An aspartate places a negative charge among the phenylalanine, methionine, leucine and valine residues of one site on the target, a PRD domain-containing protein from Enterococcus avium. The binder designed against this site is a nanobody. All structures here are predicted, and all changes in binding are computed from them rather than measured.

Target sequence: MEKHFQLVFPDSEEALIAMHFVNAQLDSPFMNDALVVTDISNQILDIVSKESGVLLDAEELTYSINRFLSHLKFFILKYLHNEKANQSEDSTMFRYLEKHFPETKRIVDIIDNYLKTNQAWEITNEDKMYLTIHINKLIGE

Starting nanobody: QVQLQESGGGLVQAGGSLRLSCAVSGIDVSLAIMYWYRQAPGKQRELVAIILVGGRTLYADSAKGRFTISRDNTKNTVYLQMDNLKPEDTAVYYCNARRGPDHYWGQGTQVTVSS

Modelled complex:
Amino acid sequence: MEKHFQLVFPDSEEALIAMHFVNAQLDSPFMNDALVVTDISNQILDIVSKESGVLLDAEELTYSINRFLSHLKFFILKYLHNEKANQSEDSTMFRYLEKHFPETKRIVDIIDNYLKTNQAWEITNEDKMYLTIHINKLIGE
Amino acid sequence: QVQLQESGGGLVQAGGSLRLSCAVSGIDVSLAIMYWYRQAPGKQRELVAIILVGGRTLYADSAKGRFTISRDNTKNTVYLQMDNLKPEDTAVYYCNARRGPDHYWGQGTQVTVSS
């Protein structure tokens, strides 16, 4: 089990920053998407806060919240630009996360429904896995 | 084929109002993010307002409290109600539809606000 997941959690703010830099160089005509990205990010953060009970006004969480928002912005930019990552057909890690993090799964399902109903976005199991990892870092499940 | 046609522009006195329309064909406005942009002479095109697929509206700071974006799904048309117009609002106004990576633009409608 653990060997399958040794490299499962790519977590580098540097990697996220590098992806944003590459995207900015390739897609400068869409620099005015900031309002859309911020609005959807805040709606998702509000869902996480409401459903997890994590208080967003706790000062010790400011860094963790900002990191989470950075990951959300990357995720949202992907869908606004229709730049889906190569999707793995192997669902083993997704099923593992679902089994071991049931509260986070519940929250991700609510986010999934929000994105379907409010943006007409159909997110993949790989996207749900990405959200699960980053929400767990914020709420500590 | 997707087409957007803006209308409703014209000359108006400062403090006045105009309502712009964007008639859309070839794409369902209820399934697109719809934008209004404007471009004044010698300036870069700037965002004015957005209506999201779910109907939420967002505004640039220059438009907040004066402009209202709306959508009529039965007419497949997007509107920009502009109130308390200022000479600074003088520009060509453009409608834009976005679905995924694709963007569709109208030809624009001139708004001129005299002092």

Numbering is sequential along each chain. The aspartate, target Asp33, initially forms a salt bridge with the nanobody's CDR3, while CDR2 lies across target Leu35, Val36 and Asp39. Each candidate modifies the working design, the best so far, and substituted residues always belong to the nanobody.

The first candidate has alanine in place of Pro101 and serine in place of His103, both in CDR3. The proline grazes target Leu80, His81 and Asn82, and the histidine rests against target Phe30. Predicted binding is essentially unchanged, so the starting design stays. The Phe30 contact disappears, as do those between nanobody Arg98 and target Leu80, suggesting that they contribute little.

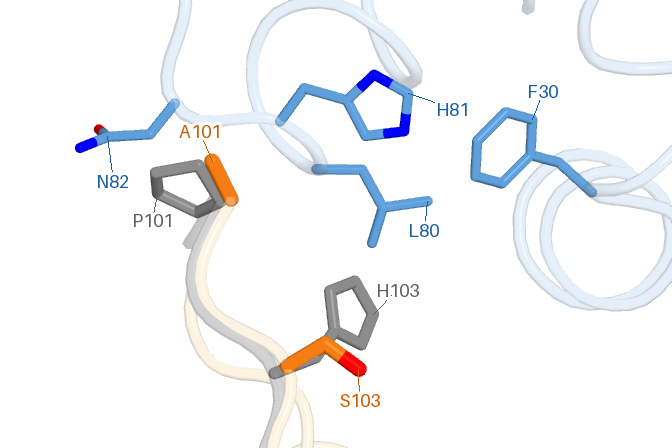
Alanine and serine in place of Pro101 and His103, with old side chains gray, new ones orange, and target Phe30, Leu80, His81 and Asn82 blue. Dashes in these pictures mark polar contacts in a single prediction; only those that persist from model to model count as bonds in the text.

Tyrosine in place of Arg56 alters a CDR2 residue that forms a salt bridge with target Asp39 and leans on Gln43. This candidate is predicted to bind worse. It has no reliable pose, but a neutral ring probably cannot replace the charge pairing.

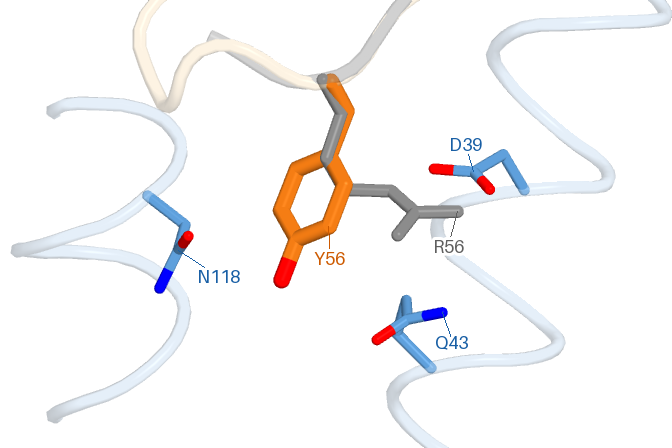
Tyrosine in place of Arg56, overlaid on the earlier pose near target Asp39, Gln43 and Asn118.

Tyrosine in place of His103 enlarges the ring that meets target Phe30. Binding is predicted to be about the same, and the substitution is not kept. The tyrosine only brushes target Leu26 and Asp27, apparently gaining little from its size.

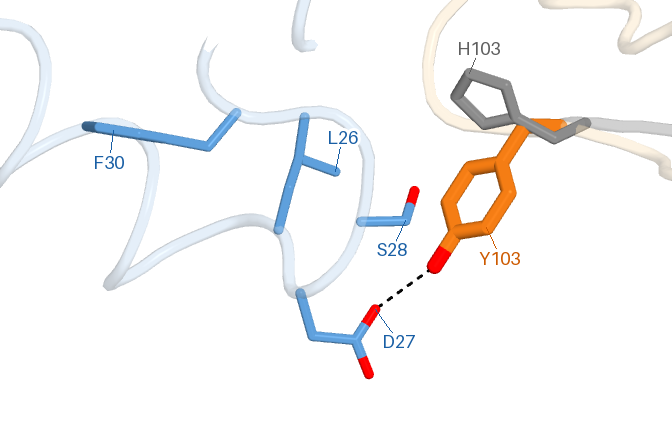
Tyrosine in place of His103, with target Leu26, Asp27 and Phe30.

In CDR1, arginine in place of Ile33 changes a residue that scarcely reaches target Leu80. The candidate is predicted to bind better and becomes the working design. Nanobody Arg33 forms a salt bridge with target Asp33 and lies against Leu80, which nanobody Arg98 releases. A second positive partner for the aspartate likely explains the gain.

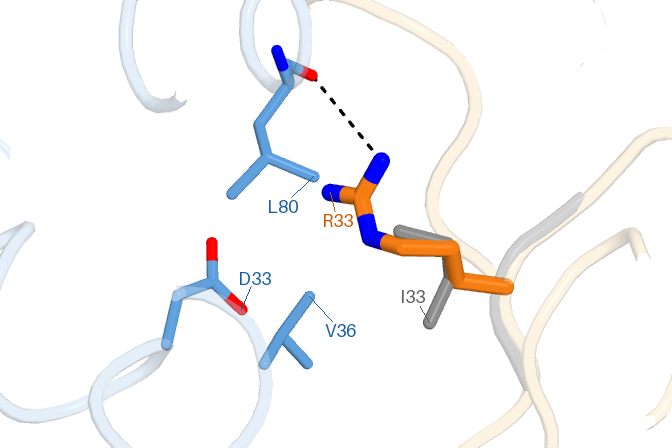
Arginine in place of Ile33 near target Asp33, Val36 and Leu80, with the old binder overlaid on the new pose.

Asparagine in place of both Arg56 and Arg98 alters the salt-bridge partners of target Asp39 and Asp33, respectively. The result is predicted to bind far worse and cannot be placed with confidence. Losing both charges is a plausible cause, though their effects are not separated.

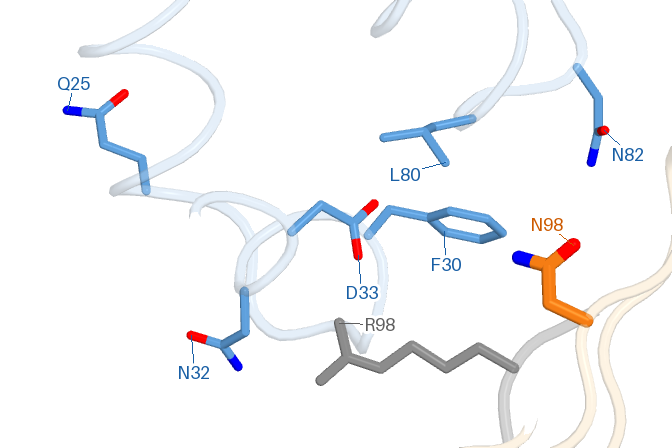
Asparagine in place of Arg98, with target Phe30, Asn32, Asp33 and Leu80.

The next candidate has threonine in place of Asp28, histidine in place of Ala32 and aspartate in place of His103, none of which steadily touches the target in the working design. It is predicted to bind far worse. Its pose is uncertain, and the contacts do not explain the loss.

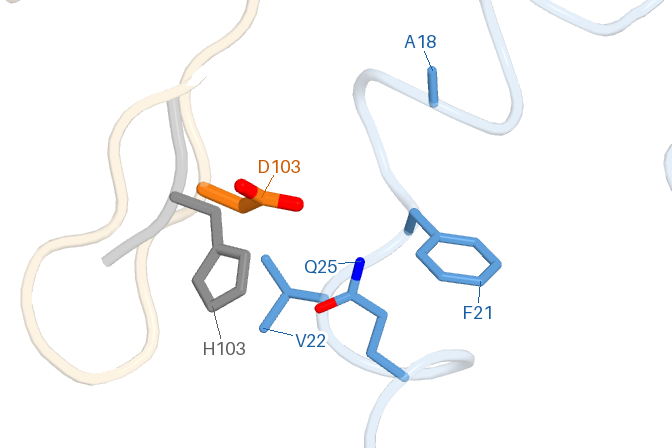
Aspartate in place of His103, overlaid on the earlier pose near target Phe21, Val22 and Gln25.

Alanine in place of Thr57, which has no steady contact, accompanies glutamine in place of Arg98, a partner of target Asp33. Predicted binding is much worse, with no dependable pose. Glutamine can donate hydrogen bonds but lacks the charge that the aspartate probably favors.

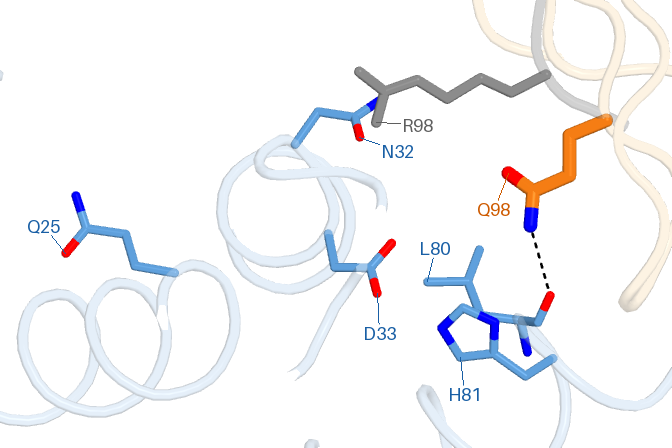
Glutamine in place of Arg98, with target Asn32, Asp33, Leu80 and His81.

Phenylalanine in place of Val29, a CDR1 residue without lasting contacts, is also paired with glutamine in place of Arg98. This candidate too is predicted to bind far worse. Its placement is unresolved, and suspicion falls on the shared loss of the arginine.

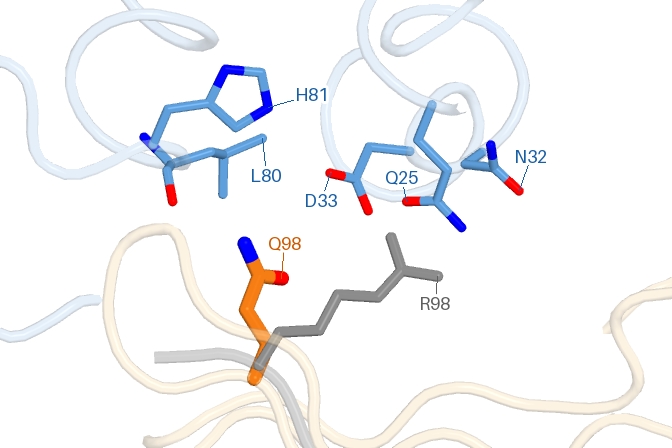
Glutamine in place of Arg98, overlaid on the earlier pose near target Asn32, Asp33 and Leu80.

Another candidate combines phenylalanine in place of Tyr35, valine in place of Ile50 and serine in place of Gly100. On the target, the tyrosine hydrogen-bonds to Asp33, the isoleucine meets Val36, and the glycine skims Leu80 through Asn82. The prediction is for far worse binding, without a trustworthy pose. The missing hydroxyl or the smaller hydrophobic side chain could be responsible, but no substitution is isolated.

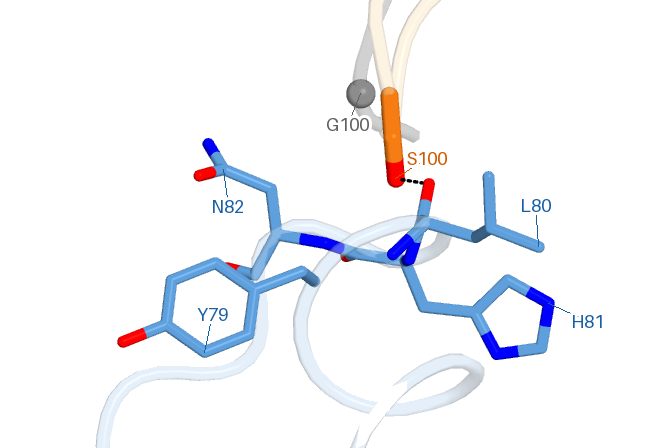
Serine in place of Gly100, with target Tyr79, Leu80, His81 and Asn82.

Threonine in place of Asp28, which makes no steady contact, comes with glutamine in place of Arg98, opposite target Asp33. Again the nanobody is predicted to bind far worse, and its pose is unsettled. The same result with different companions points to the glutamine.

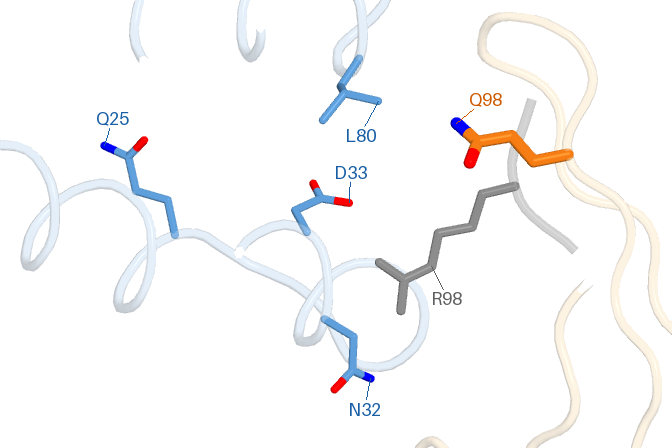
Glutamine in place of Arg98, with target Gln25, Asn32, Asp33 and Leu80.

Threonine in place of Arg33 and serine in place of Arg98 change both arginines at target Asp33, the former also touching Leu80. Much worse binding is predicted. No clear pose emerges, but short, neutral side chains presumably leave the aspartate's charge uncompensated.

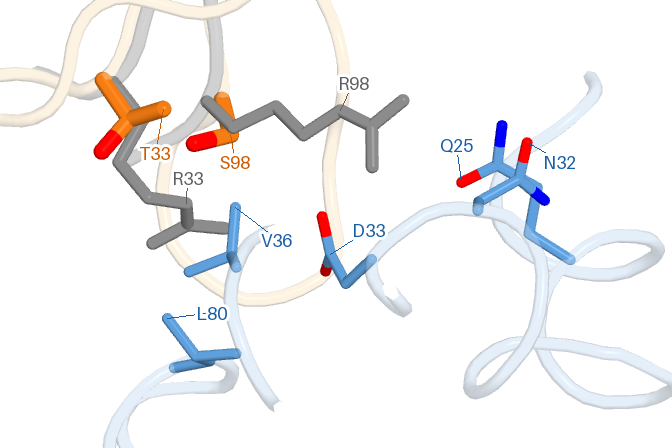
Threonine and serine in place of Arg33 and Arg98, overlaid on the earlier pose near target Asp33, Val36 and Leu80.

Phenylalanine in place of Val29 and histidine in place of Ala32 alter CDR1 positions with no stable target contact. The pair is predicted to bind far better and enters the working design. Neither new residue makes steady contact either, so the gain is unexplained, although an effect on loop shape is conceivable. Each appears earlier in a losing combination, which shows how companions can mask a substitution's potential.

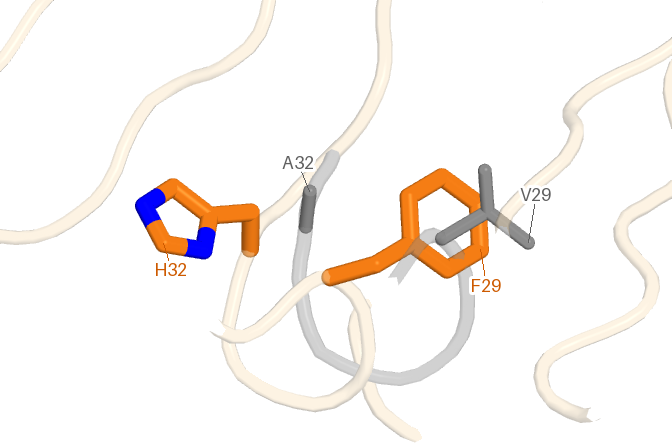
Phenylalanine and histidine in place of Val29 and Ala32, with no target residue near enough to draw.

Next come arginine in place of Gly54, tyrosine in place of Leu58 and histidine in place of Gly100. Gly54 shares a backbone hydrogen bond with target Asn118, Leu58 covers target Leu35, Val36 and Asp39, and Gly100 grazes target Leu80 through Glu83. This candidate is predicted to bind far worse. Its pose is unreliable, but all three residues grow, so crowding is possible.

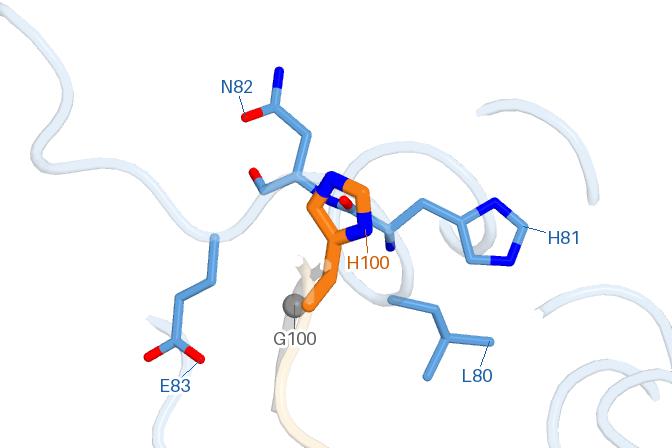
Histidine in place of Gly100, overlaid on the earlier pose near target Leu80 through Glu83.

Isoleucine in place of Leu58 is combined with serine in place of both Gly100 and His103. The leucine sits on target Leu35, Val36 and Asp39, the glycine lightly meets Leu80 through Glu83, and the histidine has no steady partner. Better binding is predicted, and all three substitutions are carried forward. Ile58 keeps the leucine's contacts, and Ser103 meets target Pro29. Ser100 hydrogen-bonds to the backbone of target Leu80 and His81, while its own backbone bonds to Glu83. Nanobody Arg33 trades target Leu80 for a salt bridge with Glu83, and nanobody Tyr37 engages target Met31. This wider polar network probably helps, though no single substitution can take the credit.

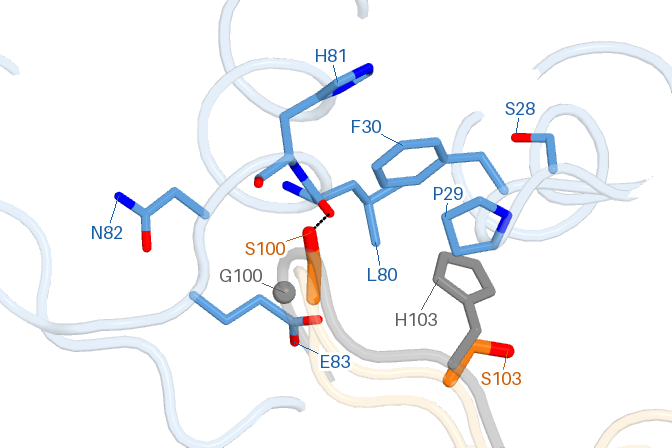
Serine in place of Gly100 and His103, with target Pro29, Phe30 and Leu80 through Glu83.

Leucine in place of Arg98 changes a residue that now pairs with target Asp33, lies against Pro29 and Met31, and hydrogen-bonds to their backbones. The candidate is predicted to bind worse. Leucine retains only the Pro29 contact. Nanobody Arg33 and Tyr35 also lose their bonds to target Asp33, and nanobody Tyr37 its bond to target Met31, suggesting that Arg98 organizes its neighbors.

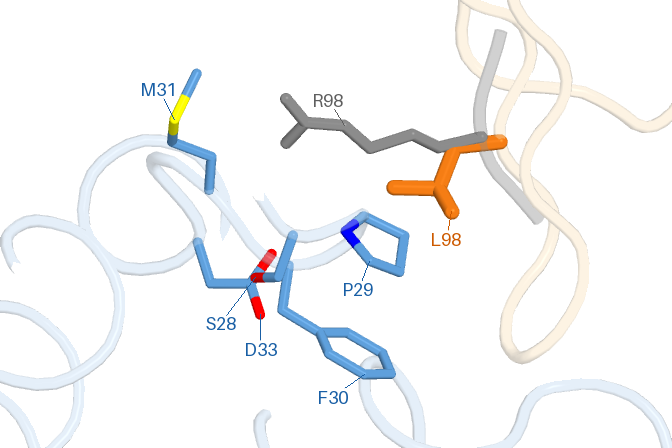
Leucine in place of Arg98, with target Pro29, Met31 and Asp33.

Methionine in place of Gly54, the backbone partner of target Asn118, accompanies tyrosine in place of Arg99. That arginine forms a salt bridge with target Glu83 and hydrogen-bonds to the backbones of Glu83, Gln119 and Ala120. Binding is predicted to be far worse, with no secure pose. Lost charge, added bulk at the glycine, or both may be responsible.

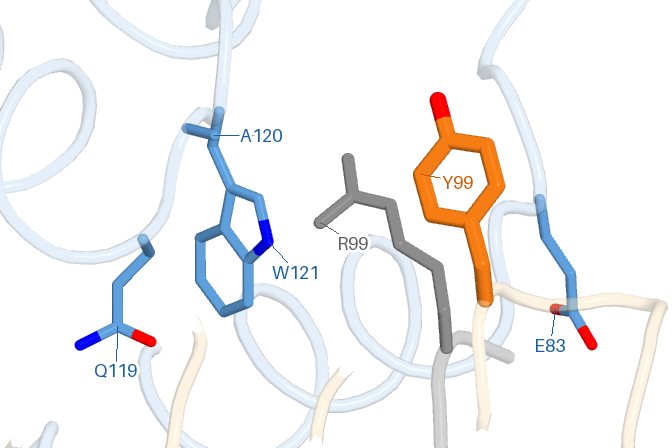
Tyrosine in place of Arg99, with target Glu83, Gln119, Ala120 and Trp121.

The best design overall carries Phe29, His32, Arg33, Ile58, Ser100 and Ser103. Its interface is modelled with confidence, and it is predicted to bind far better than the starting nanobody.

Final nanobody: QVQLQESGGGLVQAGGSLRLSCAVSGIDFSLHRMYWYRQAPGKQRELVAIILVGGRTIYADSAKGRFTISRDNTKNTVYLQMDNLKPEDTAVYYCNARRSPDSYWGQGTQVTVSS

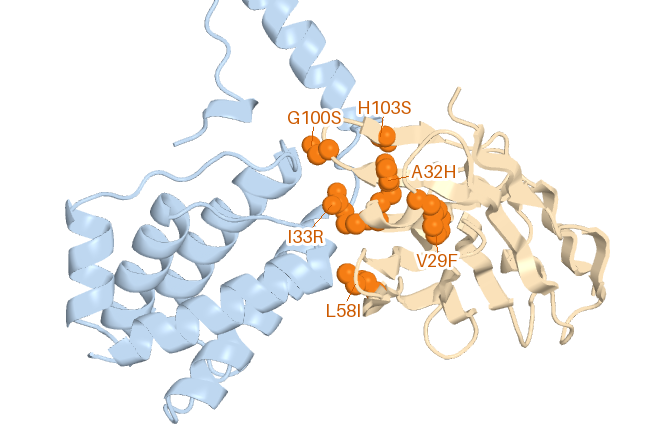
The final complex, with the target pale blue, the binder pale orange and side chains that differ from the start as orange spheres.

The predictions favor a binder that meets this target's acidic residues with arginine: nanobody Arg33 and Arg98 at target Asp33, Arg56 at target Asp39, and Arg33 and Arg99 at target Glu83. Nanobody Tyr35 and Tyr37 add hydrogen bonds nearby, while aliphatic side chains at positions 50, 52 and 58 cover the patch around target Val36. Small residues appear to suit close approaches to the target backbone, with glycine at nanobody position 54 and serine at 100. Nanobody Phe29 and His32 are favored together despite lacking steady contacts. The clearest thing to avoid is a neutral replacement for Arg98 or Arg56. Combined substitutions also argue, less directly, against bulk at positions 54 and 100 and against removing the Tyr35 hydroxyl or the Arg99 charge.